Client: Which surface of the target does this nanobody cover?

Consultant: The target is a DUF4430 domain-containing protein from a Deltaproteobacteria bacterium. The nanobody covers a short helix, neighbouring strand residues and several loops, including a long one near the N-terminus. Every structure here, and every gain, loss or tie, is computed rather than measured.

Client: Here is the target sequence: MRPLSGVIVKTSTPGKFEKQMIEVTVTIDFGPTGRRPFEALVTVPDKSTVLDVLWNRLPVTTSPRYGMEHFVEEIDGVKNDFASDRGWRFEVNGRSSNVPAERYLVRNGDWIKWLYLVGSCS

And the starting nanobody: EVQLVESGGGLVQPGGSLRLSCAASGYTFNIYQMGWYRQAPGKGREFVAAIFGLSVTEYADSVKGRFTISRDNSKNTVYLQMNSLRAEDTAVYYCAAGENVGDDELYWGQGTQVTVSS

Modelled complex:
Amino acid sequence: MRPLSGVIVKTSTPGKFEKQMIEVTVTIDFGPTGRRPFEALVTVPDKSTVLDVLWNRLPVTTSPRYGMEHFVEEIDGVKNDFASDRGWRFEVNGRSSNVPAERYLVRNGDWIKWLYLVGSCS
Amino acid sequence: EVQLVESGGGLVQPGGSLRLSCAASGYTFNIYQMGWYRQAPGKGREFVAAIFGLSVTEYADSVKGRFTISRDNSKNTVYLQMNSLRAEDTAVYYCAAGENVGDDELYWGQGTQVTVSS
């Protein structure tokens, strides 16, 4: 953290979007599609969700399904294909979660990984 | 180029309500942050409310509990519901948007006048 600034939102207007910021790593593994994995260090406000982080960096399509308002259908042009047993899942710090991406609050230093292979629960 | 179109301003009595809208167009990715600022005559522009991503909101203390920001992510439209309006809320309200958190420059709308007067 820089000593001159606590929370930094670089805007042109004073008294602006001042929010505590956290940094997280996001990795997208596109599986057998042949796409190279995506990885980025992402700065988001405190209280951001796994979904907010993803939405920050890549085009994402969601729909209401399975009791979620924002079930992830597509990331960066790669859609779920349940006929081929392929869909999007996420892990945080190497662990799967029963908390949906739209409700999972991330913490500073978290590593979020999205996977385009339908694995069993990991 | 990103363009922001505000609507919903007008004249209202104290205690009344207004709903402002801001629609963004001309973007290639999600507009991650959107918000509202206001400027009263003779004063600097001040922060009112913002939404980051789909779920994180922030409000100026002077409007907390009275104003609500919301977002339709499929259209990149934000709304500001303003309830219990007071004379001090009189200002030009500007929509602002940034593609990423921490951008040095925001895109700005042209503003919509809100006047609270009996």

Numbering is sequential along each chain, with no antibody scheme. How does a candidate with binder mutations Tyr32 to Pro and Leu54 to Gly fare?

Consultant: It comes out far behind in the prediction against the reference, meaning the best design so far. Originally, Tyr32 in CDR1 rests against target Trp55 and Asn56, while Leu54 in CDR2 meets target Leu51, Trp55 and His70. The candidate has no reliable pose, and the two mutations' effects cannot be separated.

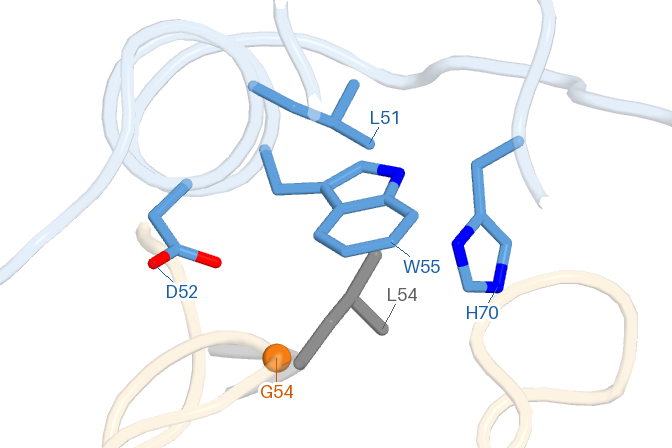
Leu54 to Gly near target Leu51, Asp52, Trp55 and His70, with the old side chain gray, the new orange and target residues blue. Each close-up shows one of several predicted models, with close polar atoms joined by dashes; the text goes by what most predictions agree on, which may be fewer bonds.

Client: What about Leu54 to His alone?

Consultant: Predicted binding is weaker. The model cannot place this binder confidently, but a polar ring plausibly suits the greasy patch around target Leu51 and Trp55 less well than leucine.

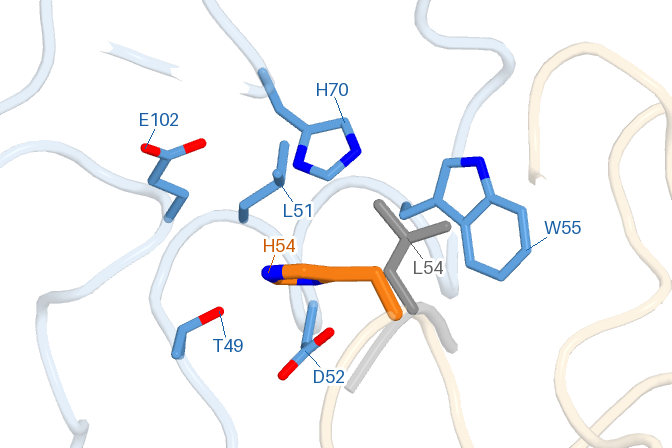
Leu54 to His, with target Leu51, Asp52, Trp55 and His70.

Client: And Leu54 to Asp?

Consultant: This is also less likely to bind, by the model, and its pose is uncertain. Leu54's backbone hydrogen-bonds to target Asp52, so aspartate would probably bring like charges together while removing hydrophobic contact. The starting design remains the reference.

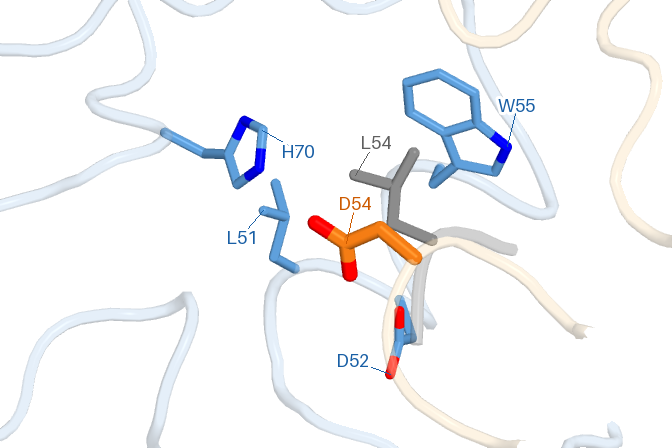
Leu54 to Asp, with target Leu51, Asp52, Trp55 and His70.

Client: How about Ile31 to Leu with Tyr32 to Asn, in CDR1?

Consultant: The modelled interface improves, making this the reference. Local contacts hardly explain it: position 31 still only grazes target Trp55, and Asn32 meets target Trp55 and Asn56 as tyrosine does. Elsewhere, hydrogen bonds appear from the binder's Ser55 backbone to target Asp52 and from binder Lys75 to target Thr62. Neither mutation can be credited alone.

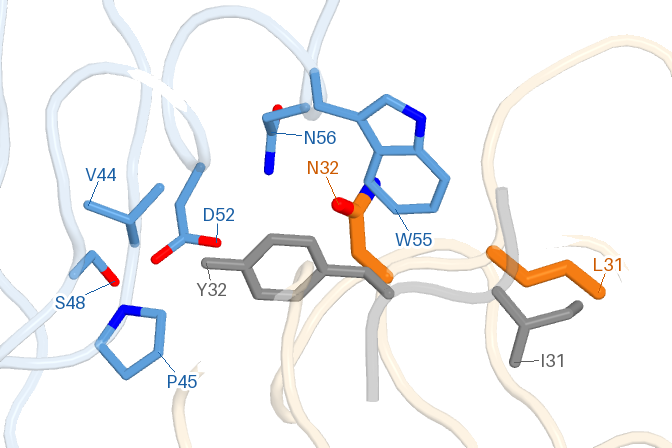
Ile31 to Leu and Tyr32 to Asn, near target Asp52, Trp55 and Asn56.

Client: What does Asn32 to Pro do?

Consultant: It comes out ahead in the prediction and is carried forward. Proline keeps contact with target Asn56 but leaves Trp55, and binder Lys75 loses its bond. Binder Phe29 now also reaches target Arg57 and Leu58, so proline may stiffen CDR1 in a useful shape. This casts suspicion on Gly54 in the first candidate, though the backgrounds differ.

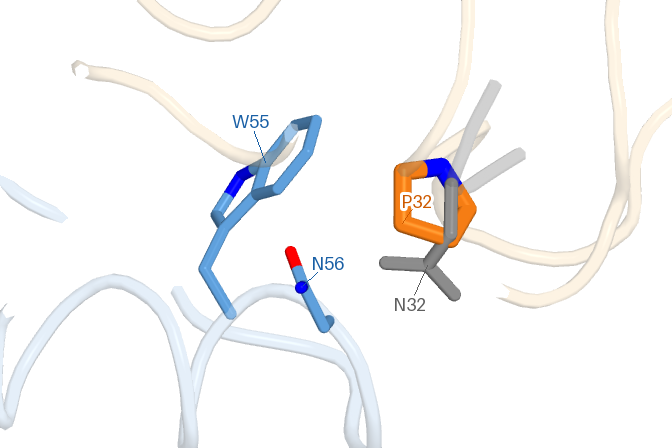
Asn32 to Pro beside target Trp55 and Asn56.

Client: And Gly102 to Asn, in CDR3?

Consultant: Predicted binding is stronger, so Asn102 joins Leu31 and Pro32 in the reference. Glycine has no consistent contact, and asparagine only brushes target Lys16, Met21 and Thr43. The benefit may be indirect: binder Asp103 gains a backbone hydrogen bond to target Lys16, and binder Trp108 settles against target Thr13, although binder Phe52 leaves target Phe17.

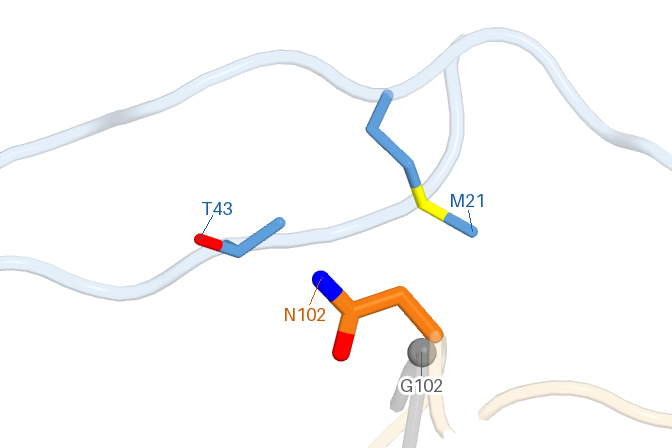
Gly102 to Asn near target Met21 and Thr43.

Client: What happens with Glu58 to Asp, in CDR2?

Consultant: The modelled interface deteriorates sharply. Glutamate lies against target Phe17 and Lys19, forming a salt bridge with the lysine. Aspartate, one carbon shorter, merely skims target Phe17 and Glu18. Binder Asn30, Pro32 and Val101 also lose contacts, so keeping the charge is apparently not enough.

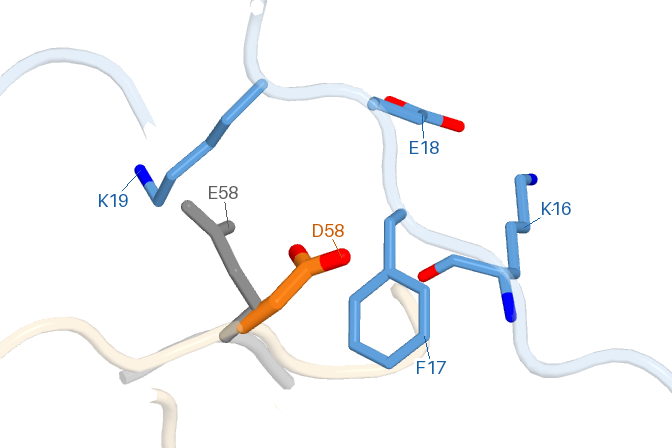
Glu58 to Asp, with target Lys16, Phe17, Glu18 and Lys19.

Client: And Glu58 to Val?

Consultant: Predicted binding is about the same, and the reference stays. Valine gives up the salt bridge but still sits against target Phe17, suggesting that packing here matters more than charge. New contacts, such as binder Phe52 on that same ring, may offset the loss of a hydrogen bond each from binder Asn30 and Asp103.

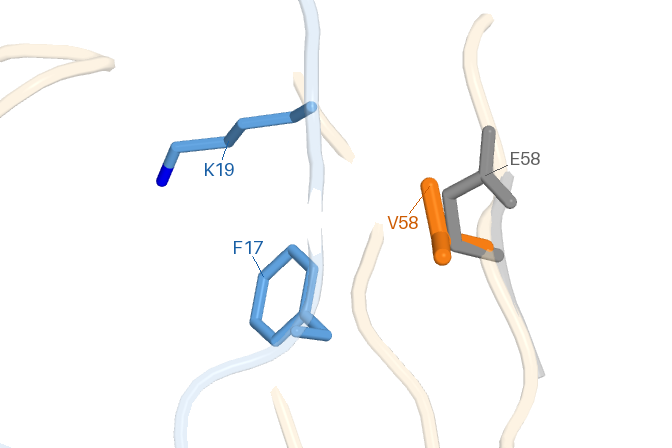
Glu58 to Val beside target Phe17 and Lys19.

Client: What if Asn30 to Gly accompanies Glu58 to Asp?

Consultant: That candidate is much less likely to bind, by the model. Asn30 in CDR1 rests on target Trp55 and hydrogen-bonds to it, including to its backbone. Glycine scarcely reaches it, Asp58 only grazes target Lys19, and the binder shifts position. This pair alone cannot apportion the damage.

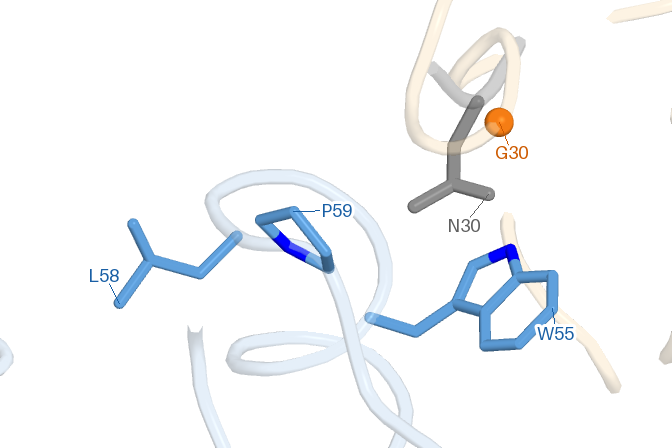
Asn30 to Gly near target Trp55, Leu58 and Pro59.

Client: Then Asn30 to Gly by itself?

Consultant: The modelled interaction gets much weaker. Without the amide side chain, the hydrogen bonds and close packing at target Trp55 disappear. Since Glu58 is still present, losing this apparent anchor seems sufficient for a large drop.

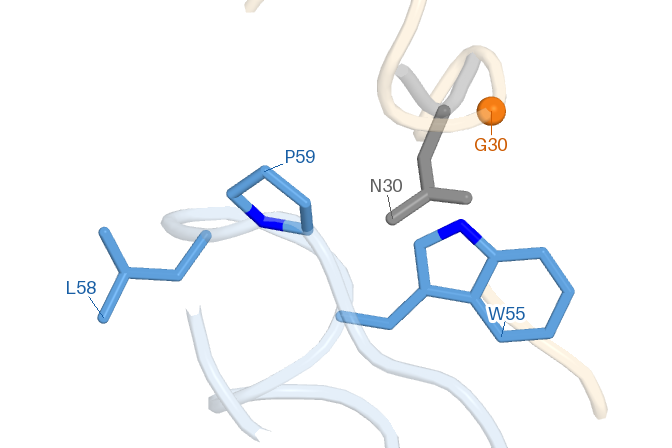
Asn30 to Gly alone, with target Trp55, Leu58 and Pro59.

Client: How does Asn30 to Thr compare with the reference?

Consultant: It falls far behind in the prediction. Threonine still leans on target Trp55 but makes no hydrogen bond to it. The pose moves, and binder Phe29 loses target Arg57 and Leu58. Asparagine's reach and bonding geometry seem to matter beyond simply being small and polar.

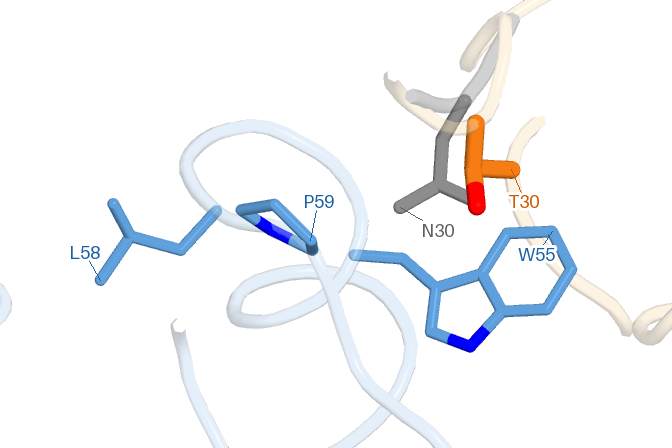
Asn30 to Thr, with target Trp55, Leu58 and Pro59.

Client: What about Ala50 to Glu, in CDR2?

Consultant: Predicted binding is much weaker. Alanine has no stable target contact in the reference. Glutamate forms a salt bridge with target Lys19, but binder Glu58 loses its own, and binder Asn30 loses a hydrogen bond to target Trp55. The new acid may compete with its neighbour and crowd the interface.

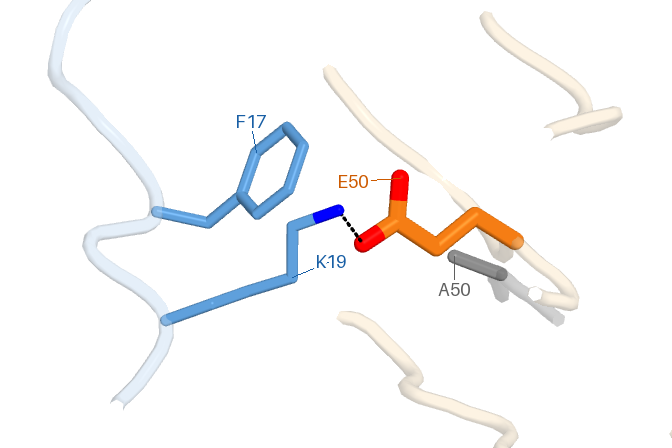
Ala50 to Glu beside target Phe17 and Lys19.

Client: And Glu105 to Pro, in CDR3?

Consultant: The modelled interface deteriorates. Glutamate lies along target Lys10, Thr11 and Ser12, whereas proline finds no steady partner and the pose changes. Binder Asp103 and Leu106 lose their backbone hydrogen bonds to target Lys16 and Thr11, respectively, and binder Tyr107 leaves target Lys10.

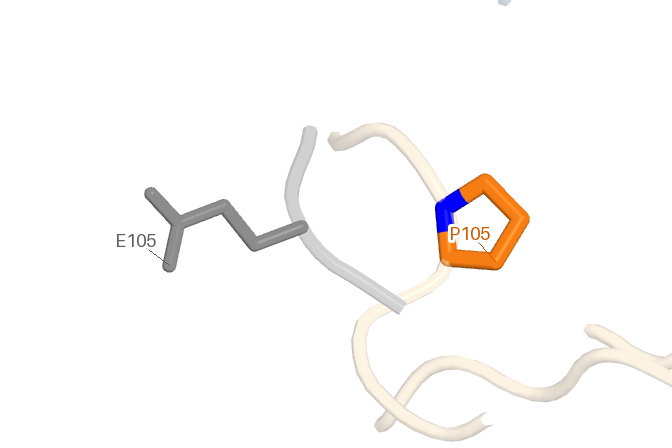
Glu105 to Pro, with the old binder laid onto the new pose and no target residue near enough to draw.

Client: What does Glu105 to Asp give?

Consultant: It comes out roughly level in the prediction, so Glu105 stays. Aspartate touches target Ile8 instead, and binder Asp103, Leu106 and Tyr107 lose the same contacts as with proline. Those losses therefore cannot by themselves explain proline's result; its constrained backbone and the altered pose are likelier causes.

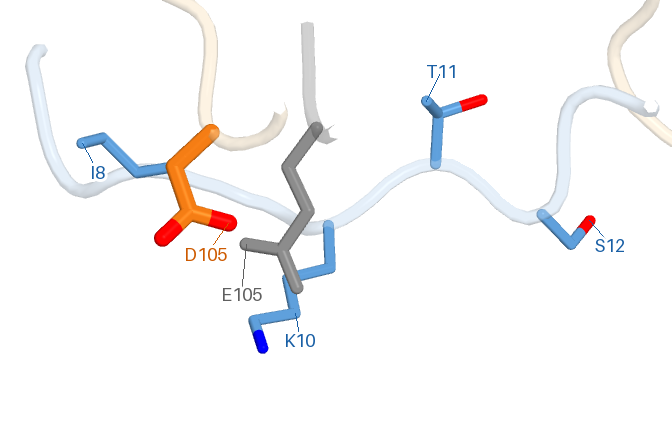
Glu105 to Asp, with target Ile8, Lys10, Thr11 and Ser12.

Client: How about Asn30 to Gly with Ala50 to Glu?

Consultant: The modelled interaction gets far weaker. In a shifted pose, Glu50 forms salt bridges with target Lys16 and Lys19, but Gly30 loses hold of target Trp55, and binder Phe47 and Glu58 leave target Phe17. Each mutation is costly alone, and the new charge pairs do not rescue them.

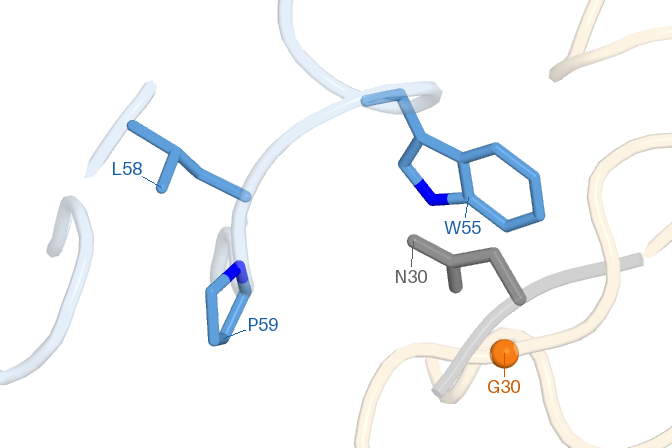
The Asn30 to Gly site, with target Trp55, Leu58 and Pro59.

Client: And Ala50 to Glu with Glu58 to Asp?

Consultant: By the model, it is far less likely to bind. Glu50 meets target Lys16 and hydrogen-bonds to the target's Phe17 backbone. Asp58 touches that phenylalanine too, but neither acid pairs with target Lys19. The binder moves and its Phe29 and Asn30 lose contacts, so touching target Phe17 apparently cannot make up for wider disruption.

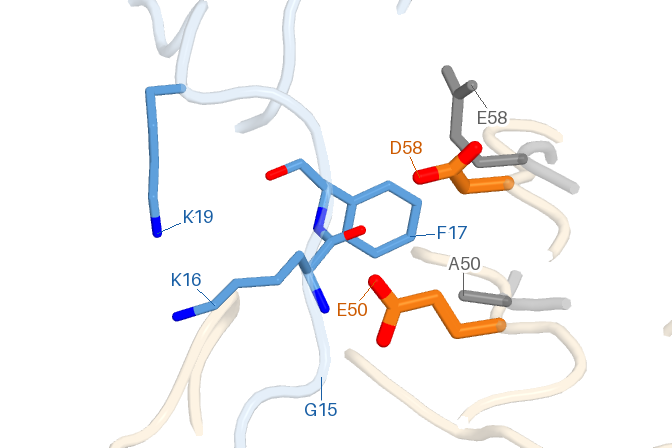
Ala50 to Glu and Glu58 to Asp, near target Gly15, Lys16, Phe17 and Lys19.

Client: Which design is best overall?

Consultant: The one carrying Ile31 to Leu, Tyr32 to Pro and Gly102 to Asn. It comes out far ahead of the start in the prediction, with a confidently modelled interface. Its sequence is: EVQLVESGGGLVQPGGSLRLSCAASGYTFNLPQMGWYRQAPGKGREFVAAIFGLSVTEYADSVKGRFTISRDNSKNTVYLQMNSLRAEDTAVYYCAAGENVNDDELYWGQGTQVTVSS

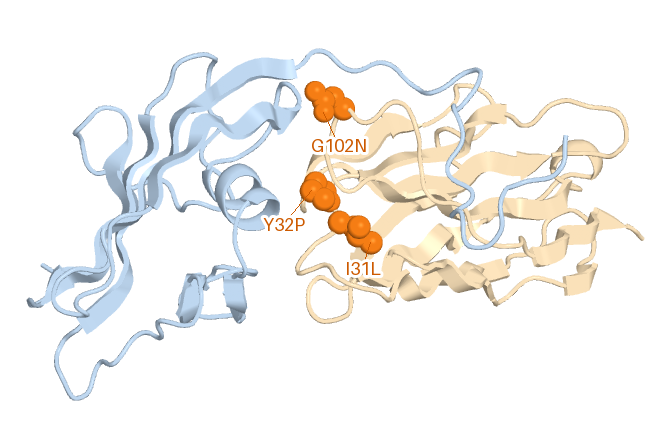
The whole final complex, with the target pale blue, the binder pale orange and side chains differing from the start as orange spheres.

Client: So what does this target want from a binder?

Consultant: Around the target's Trp55 helix, the predictions favor a binder with hydrogen-bonding asparagine at 30, hydrophobic leucine at 54 and proline at 32, with Phe29 packing alongside. Binder position 58 appears to need a side chain that sits against target Phe17, and glutamate or valine serves. In CDR3 they favor asparagine over glycine at 102 and accept either acid at 105. They disfavor glycine or threonine at 30, histidine or aspartate at 54, aspartate at 58 and proline at 105. At 50 they prefer small alanine to glutamate, even when glutamate offers a new salt bridge.